User: The target is the crossover junction endodeoxyribonuclease RusA from Sutterellaceae: MSFEFGFQVPGKARGAARPRFMRNGHTYIPDEDRRYRAFVQSMARKAIAGTQYTGKDALSFAVDILVCCKVPVSWTKAKKAAALRQEISPGKPDADNVAKIVLDSLNDIAWVDDSKVSILTVRKQYSDAYEGIRVWVEAEPTDRREA

The starting antibody Fv, with heavy (HC) and light (LC) chains each numbered sequentially, is: VH: EVQLQQSGPELVKPGASVKMSCKASGYALRKLYLHWVKQKPGQGLEWIGYIILRSGQTKYNEKFKGKATLTSDKSSSTAYMELSSLTSEDSAVYYCARLRRRGYWGQGTLVTVSA VL: DIVMTQSPATLSVTPGDRVSLSCRASQSVQFFLHWYRQKSHESPRLLIKYIDVRQSGIPSRFSGSGSGSDFTLSINSVEPEDVGVYYCQNATNRLPTFGSGTKLEIK

In silico complex, binder last:
């Protein structure tokens, strides 16, 4: 069995959008948000396919999320270099919004729901090699011999 | 941050067994996969296996089944590796490490098998 | 098992040189590729994880690139302190495997 997997989602990272209200009092999620969630789910399912990953009966989960942002082309050479040395961090997207969209997207894929995610790390950085997110999920399995 | 402290060097005779330890301390990541890696003098890195500290579940490289036995004591956050039927081919530095998420290594335990 | 093949085995350079170390996987490891440097009598130190994520305290002259099964560690201006053996590691959820290492020496 395997208790861990990872995947990446290329393209500009998105955070969870605020629900919007319709005239009748119902809420909806913007189409861009839904499409990104579907893309996250597709990449996660591909990463699990052909593995022995299981989150079944896990005691807890640890999740790492790395957000790689493109260095703006308009920045000076000095500022680009500082960004790539990690002296400057991306302001957007907000780390908590990325966390929400990723954890929501992994429901019924990595776990039943995210209530057992006990450790969550989100790091944002500039990169000139990759734009997107990278995600690692690690499940803590039960001990079959535990009394 | 997790720190990995390994037991001291061992000088042992051929045919004997040796048991070494790796204690995880620091930030409470009690859910650690602790990997063990062999490095013979002047040679590369060879994965032995892992143990999940809390559950005691193990996985071995087939080459080390019967040679290495991994155990843990979750109350002390300590993993153990026992090497049996020692030969000169077992003389090496043995590391415990977190390989996948962190790439974080203990300082190593030198085992010397000398007739 | 995924076989990690590193080349060259030894690289002798002059300080200031730009160097590239190659790592090839027998099967795709996607982005799950780590680079370590091991100095004499020390444990391996993580330089770069996940192809290109430079770790805290690692100088910007180190960079990683590649994808899938072909990866490169680059040092754009070698310094004498960079001497050591460099290993790539398959960091997938499969059996961990390491390249045989590239020894970096100063002429």
């Amino acid at each position: 069995m395997s208790f861990e997997f990872g995947f990446q989602v290329p393209g500009k990272a998105r955070g969870a959008a605020r629900p919007r209200f319709m005239r009748n009092g119902h809420t909806y999620i913007p189409d861009e948000d839904r499409r990104y969630r579907a893309f996250v789910q597709s990449m996660a399912r591909k990463a699990i396919a052909g593995t022995q990953y299981t989150g079944k009966d896990a005691l807890s989960f640890a999740v790492d999320i790395l957000v790689c942002c493109k260095v703006p082309v308009s920045w000076t050479k000095a500022k680009k270099a500082a960004a790539l040395r990690q002296e400057i961090s991306p302001g957007k997207p907000d780390a908590d919004n990325v966390a929400k969209i990723v954890l929501d997207s992994l429901n019924d894929i990595a776990w039943v729901d995210d209530s057992k995610v006990s450790i969550l790390t989100v790091r944002k950085q500039y990169s000139d090699a990759y734009e997107g997110i990278r995600v690692w999920v690690e499940a803590e399995p039960t001990d079959r011999r535990e009394a | 941050e997790v720190q990995l402290q390994q037991s001291g060097p061992e000088l042992v005779k051929p045919g004997a067994s040796v048991k070494m330890s790796c204690k995880a301390s620091g930030y409470a990541l009690r859910k650690l996969y602790l990997h063990w890696v062999k490095q013979k003098p002047g040679q590369g890195l060879e994965w032995i296996g892992y143990i999940i500290l809390r559950s005691g579940q193990t996985k071995y490289n087939e080459k080390f089944k019967g040679k290495a036995t991994l155990t843990s004591d979750k109350s002390s956050s300590t993993a153990y590796m026992e090497l049996s039927s020692l030969t000169s081919e077992d003389s090496a530095v043995y590391y415990c490490a977190r390989l996948r998420r962190r790439g974080y290594w203990g300082q190593g335990t030198l085992v010397t098998v000398s007739a | 098992d995924i076989v990690m093949t590193q080349s060259p085995a030894t690289l002798s350079v002059t300080p200031g040189d730009r160097v590239s170390l190659s790592c090839r996987a027998s099967q795709s490891v996607q982005f799950f590729l780590h680079w370590y440097r091991q100095k004499s009598h020390e444990s391996p130190r993580l330089l770069i994880k996940y192809i290109d994520v430079r770790q805290s305290g690692i100088p910007s002259r180190f960079s990683g690139s590649g994808s899938g099964s072909d990866f490169t560690l680059s040092i754009n201006s070698v310094e004498p302190e960079d001497v050591g053996v460099y290993y790539c590691q398959n960091a997938t959820n499969r059996l961990p495997t390491f390249g045989s290492g590239t020894k970096l020496e100063i002429k």

Expert: All structures and binding effects described here are predicted, not measured.

User: What happens with HC L32R in CDR-H1, together with R101M and R102D in CDR-H3?

Expert: The result is a better predicted binder and becomes the best design so far. HC Leu32 has no steady contact, whereas Arg32 touches target Ala62 and Ile119 and forms a salt bridge with Glu138. HC Met101 gives up arginine's bridges to target Asp64 and Glu138 but lies against both, plus Val63 and Trp136. HC position 102 makes no lasting contact either way. Arg32 may take over the charge pairing, though this step cannot separate the swaps.

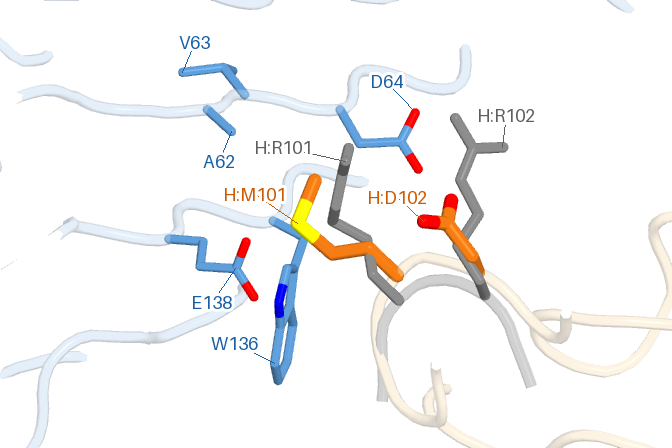
HC R101M and R102D with target Asp64, Trp136 and Glu138, showing old side chains in gray, new ones in orange and target residues in blue. The close-ups each come from a single predicted structure, whose polar contacts are dashed; the text goes by what most predictions agree on, which may be fewer bonds.

User: What about HC R100S in CDR-H3?

Expert: By the model, it is less likely to bind, so Arg100 stays. Arginine rests against target Glu4 and Trp136 and pairs with Glu4's charge. Serine offers only a hydrogen bond to Glu4, probably lacking the reach and charge to do more.

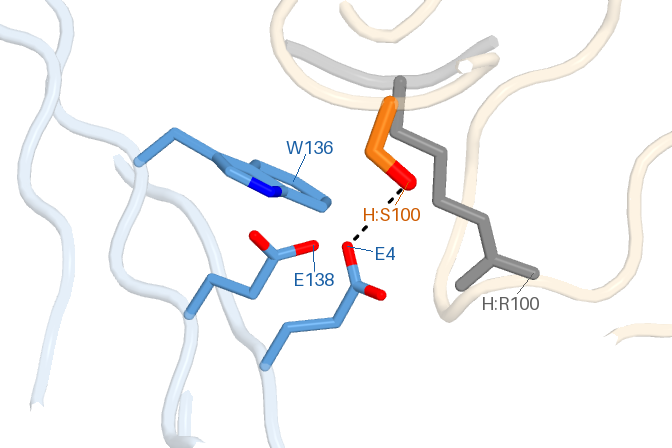
HC R100S with target Glu4, Trp136 and Glu138.

User: And HC I52Y in CDR-H2?

Expert: This makes a better predicted binder and is carried forward. Isoleucine touches only target Pro141, while tyrosine also covers Glu140, so the broad ring may fit better where this strand becomes a loop. Farther away, LC Arg54 gains bonds to target Gln86 and Asp128, which may contribute.

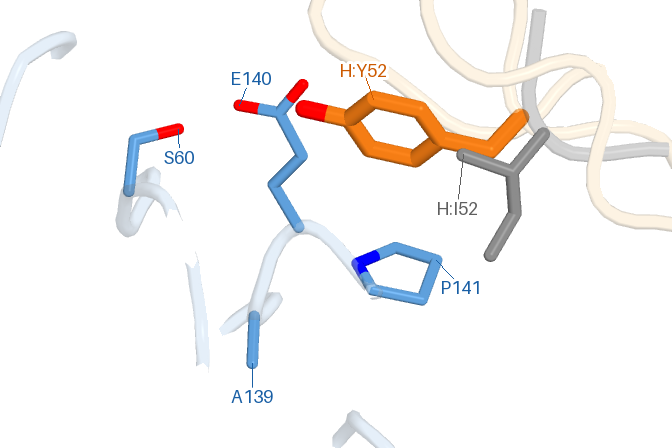
HC I52Y with target Glu140 and Pro141.

User: Suppose HC R32L restores the original leucine.

Expert: The design is far less likely to bind, by the model, and Arg32 is kept. Arginine now bridges both target Asp64 and Glu138 while touching Ala62, and leucine holds none of these contacts. This isolated swap suggests that a long, positive side chain suits the acidic patch.

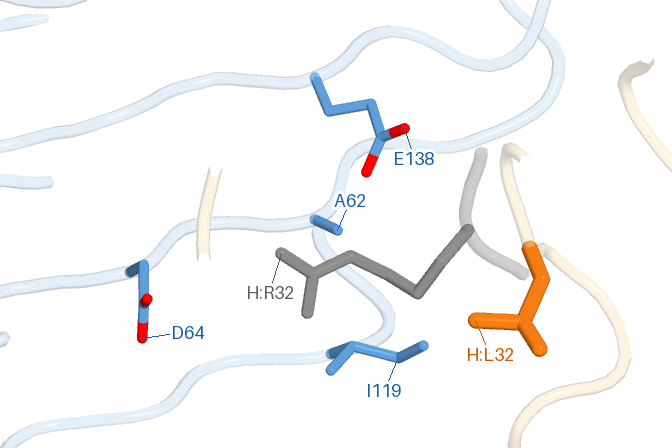
HC R32L with target Ala62, Asp64 and Glu138.

User: How does HC R32V compare with the best design so far?

Expert: It is a much poorer predicted binder and is dropped. Valine also loses Arg32's contacts, and HC Arg98 loses its bridge to target Glu138. Neither hydrophobic replacement seems able to serve these acids.

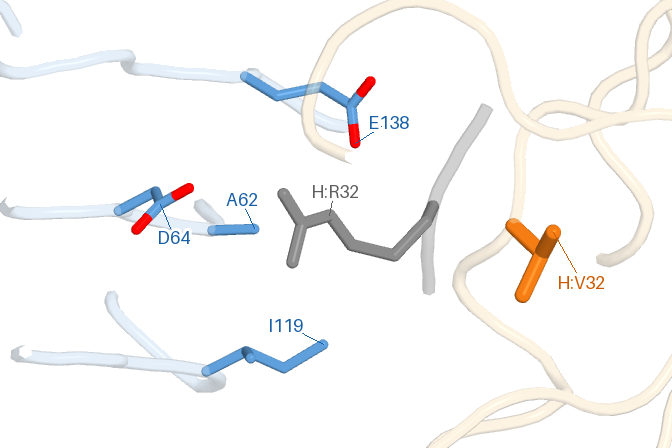
HC R32V with target Ala62, Asp64 and Glu138.

User: What does HC S55D do in CDR-H2?

Expert: Binding becomes much less likely in the model, so Ser55 remains. Serine grazes target Pro141 and Asp143, and aspartate only brushes Thr142, Asp143 and Arg144. The antibody shifts, and HC Arg32 loses target Ala62 and Asp64. Repulsion near Asp143 is plausible, but such faint contacts leave the cause uncertain.

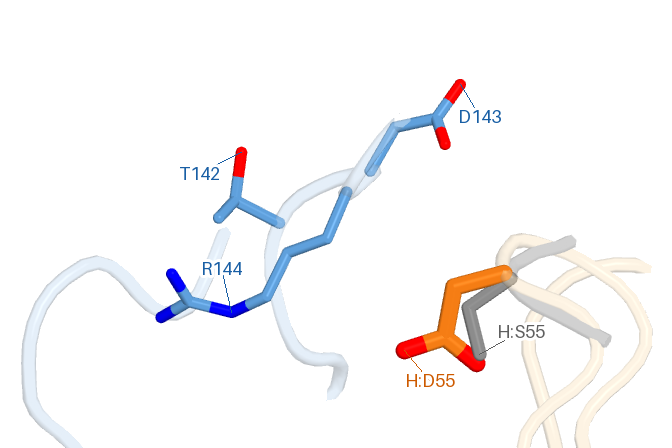
HC S55D with target Thr142, Asp143 and Arg144, the old binder overlaid on the new pose.

User: And HC G56S, next door?

Expert: It is about as likely to bind, by the model, and is not adopted. Neither residue steadily touches the target, which may explain the tolerance.

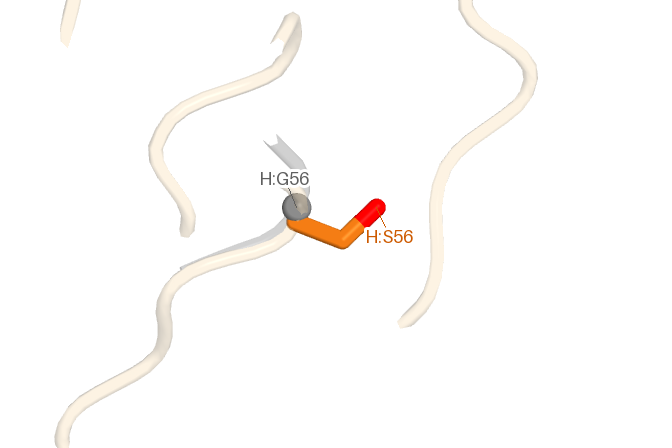
HC G56S, with no target residue near enough to draw.

User: What about HC K31I in CDR-H1, combined with HC Y52F and R100V?

Expert: Together they give a poorer predicted binder and are set aside. HC Ile31 loses lysine's contact with target Ile119. HC Phe52 keeps target Glu140 and Pro141 and adds Phe3, while HC Val100 keeps Trp136 but loses Glu4. That lost salt bridge echoes R100S, but with several swaps and a shifted pose, no single cause stands out.

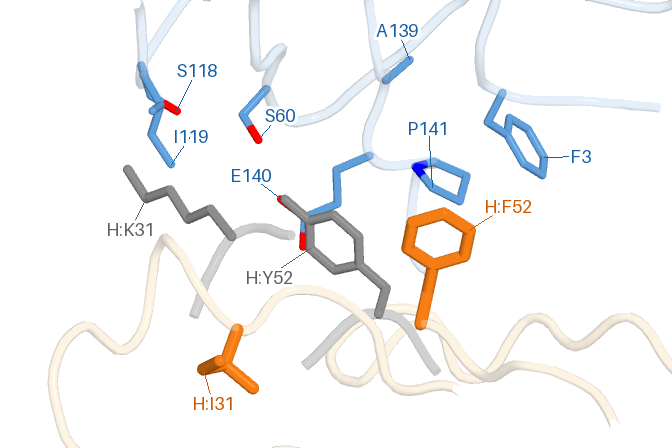
HC Y52F and K31I with target Phe3, Ile119, Glu140 and Pro141.

User: How do LC Y50R and R54K in CDR-L2 fare with N93D in CDR-L3?

Expert: This version is far less likely to bind, by the model, and is discarded. LC Arg50 trades tyrosine's contacts with target Arg134 for Trp136 and a bridge to Asp64. LC Lys54 loses arginine's bonds to target Gln86 and Asp128. LC Asp93 still bonds to target Ser2 but loses Thr51 and Glu4, whose charge may repel it. The antibody also moves, and HC Arg32 loses Asp64, so the damage may be shared.

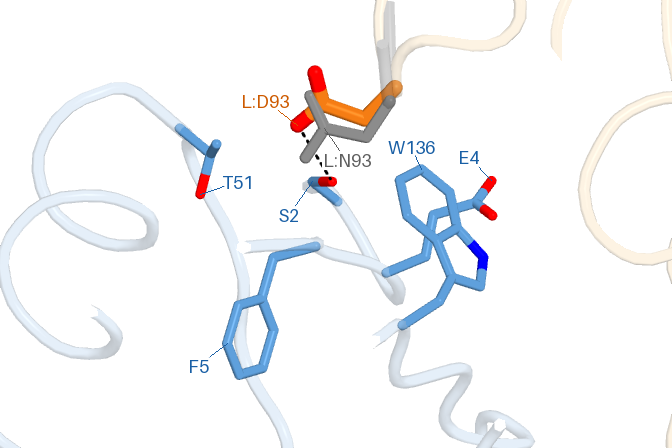
LC N93D with target Ser2, Glu4 and Thr51.

User: What if HC Y52R joins LC Y50F and R54F?

Expert: A poorer predicted binder results, so none is kept. HC Arg52 retains target Glu140 and Pro141 and adds a bridge to Glu138. LC Phe50 preserves tyrosine's contacts with target Arg134. LC Phe54 exchanges the bonds to target Gln86 and Asp128 for a backbone hydrogen bond to Gln125. That lost charge pair could matter, but it is not isolated here.

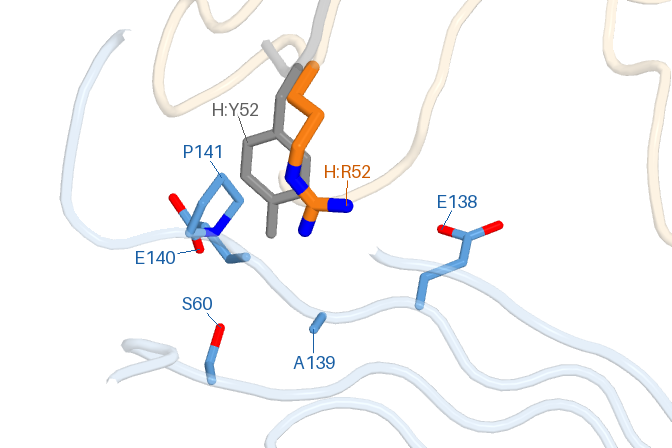
HC Y52R with target Glu138, Glu140 and Pro141.

User: And LC V53S in CDR-L2?

Expert: The model finds it more likely to bind, making it the best design so far. Valine leans on target Leu66, whereas serine hydrogen-bonds to Arg134. A small polar group apparently suits the space beside that charge, even though HC Asp102 now sits near the like-charged target Asp64.

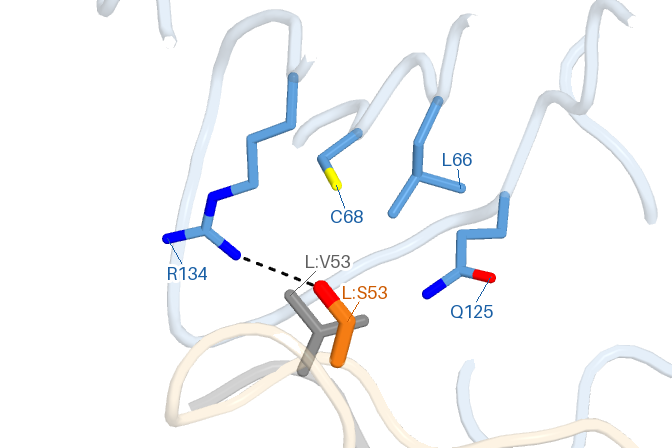
LC V53S with target Leu66 and Arg134.

User: What comes of HC K31L?

Expert: It is an equally good predicted binder, near enough, and Lys31 stays. Both side chains touch target Ile119, suggesting that this contact relies on their hydrocarbon portions rather than on charge.

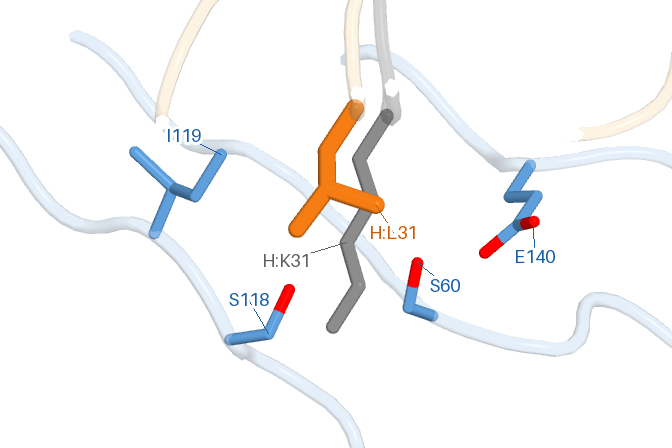
HC K31L with target Ile119 and Glu140.

User: And LC R94G in CDR-L3?

Expert: The modelled likelihood of binding hardly changes, so Arg94 remains. Neither residue has a steady target contact. LC Arg54 loses its bridge to target Asp128 while gaining a bond to Leu84's backbone, so that bridge may be replaceable.

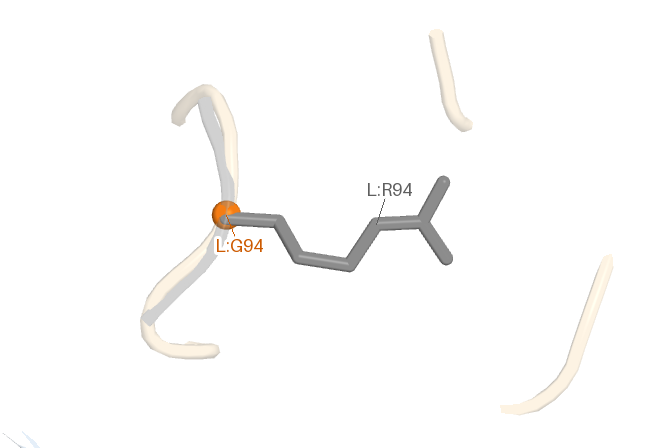
LC R94G, with no target residue close enough to show.

User: What about HC R54N and Q57V in CDR-H2, plus LC F32L in CDR-L1?

Expert: They give a comparable predicted binder and are not retained. HC Asn54 turns a salt bridge to target Glu140 into a hydrogen bond, and HC Val57 keeps Pro141. LC Leu32 keeps target Trp136 but loses Gly6. HC Arg32 loses both its bridges while HC Lys31 gains one to Glu140. The contacts do not fully explain why this evens out.

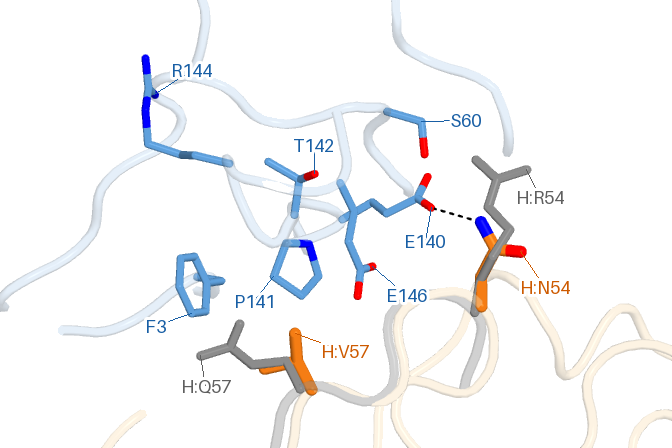
HC Q57V and R54N with target Glu140 and Pro141.

User: How about HC Y33F in CDR-H1?

Expert: By the model, it is about as likely to bind, and Tyr33 stays. Phenylalanine loses the hydrogen bond to target Ala139's backbone but keeps Glu138 and adds Phe3, Glu4 and Pro141. The wider packing may offset the missing hydroxyl.

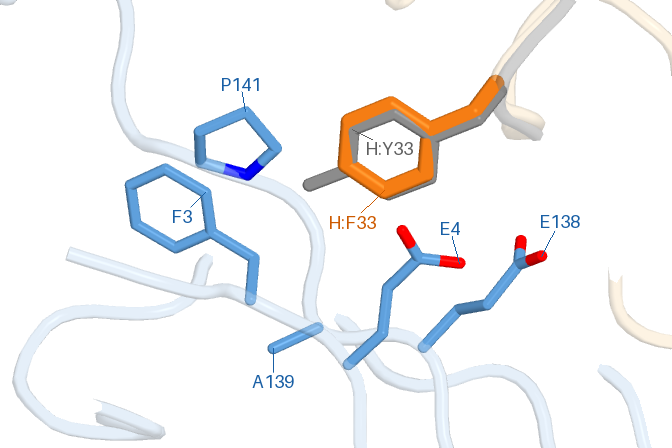
HC Y33F with target Phe3, Glu138, Ala139 and Pro141.

User: And HC Q57V alone?

Expert: It makes neither a better nor a poorer predicted binder, so Gln57 is kept. Valine holds glutamine's contact with target Pro141 and adds Asp143 and Arg144, but extra contact with this loop seems to earn little.

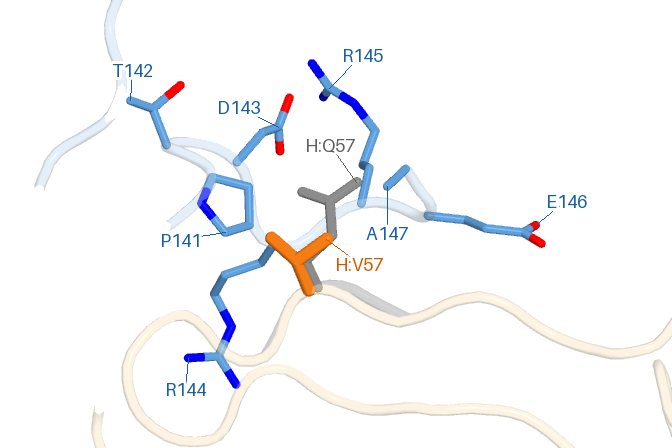
HC Q57V with target Pro141, Asp143 and Arg144.

User: Which design is best overall?

Expert: The one carrying HC L32R, I52Y, R101M and R102D with LC V53S. It is a far better predicted binder than the start, with a confidently modelled interface.

Its sequence is: VH: EVQLQQSGPELVKPGASVKMSCKASGYALRKRYLHWVKQKPGQGLEWIGYIYLRSGQTKYNEKFKGKATLTSDKSSSTAYMELSSLTSEDSAVYYCARLRMDGYWGQGTLVTVSA VL: DIVMTQSPATLSVTPGDRVSLSCRASQSVQFFLHWYRQKSHESPRLLIKYIDSRQSGIPSRFSGSGSGSDFTLSINSVEPEDVGVYYCQNATNRLPTFGSGTKLEIK

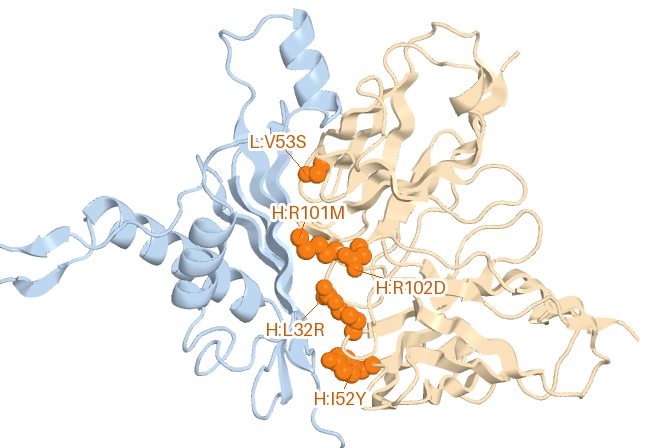
The final complex, with the target pale blue, the binder pale orange and side chains that differ from the start as orange spheres.

User: What does this target want from a binder?

Expert: The predictions favor long, positive side chains against its acidic strands: HC Arg32 at target Asp64 and Glu138, and HC Arg100 at Glu4. They also favor a broad ring, HC Tyr52, over target Glu140 and Pro141, and a small polar residue, LC Ser53, beside Arg134.

Around these, HC Met101 and LC Phe32 cover target Trp136, LC Tyr50 and Asp52 engage Arg134, and LC Asn93 bonds to Ser2 and Glu4, though none is tested alone. HC positions 31, 33, 56 and 57 and LC position 94 tolerate the single swaps tried.

The predictions argue against leucine or valine at HC position 32, serine at HC position 100, aspartate at HC position 55 near target Asp143, and changing LC positions 50, 54 and 93 together as tried here.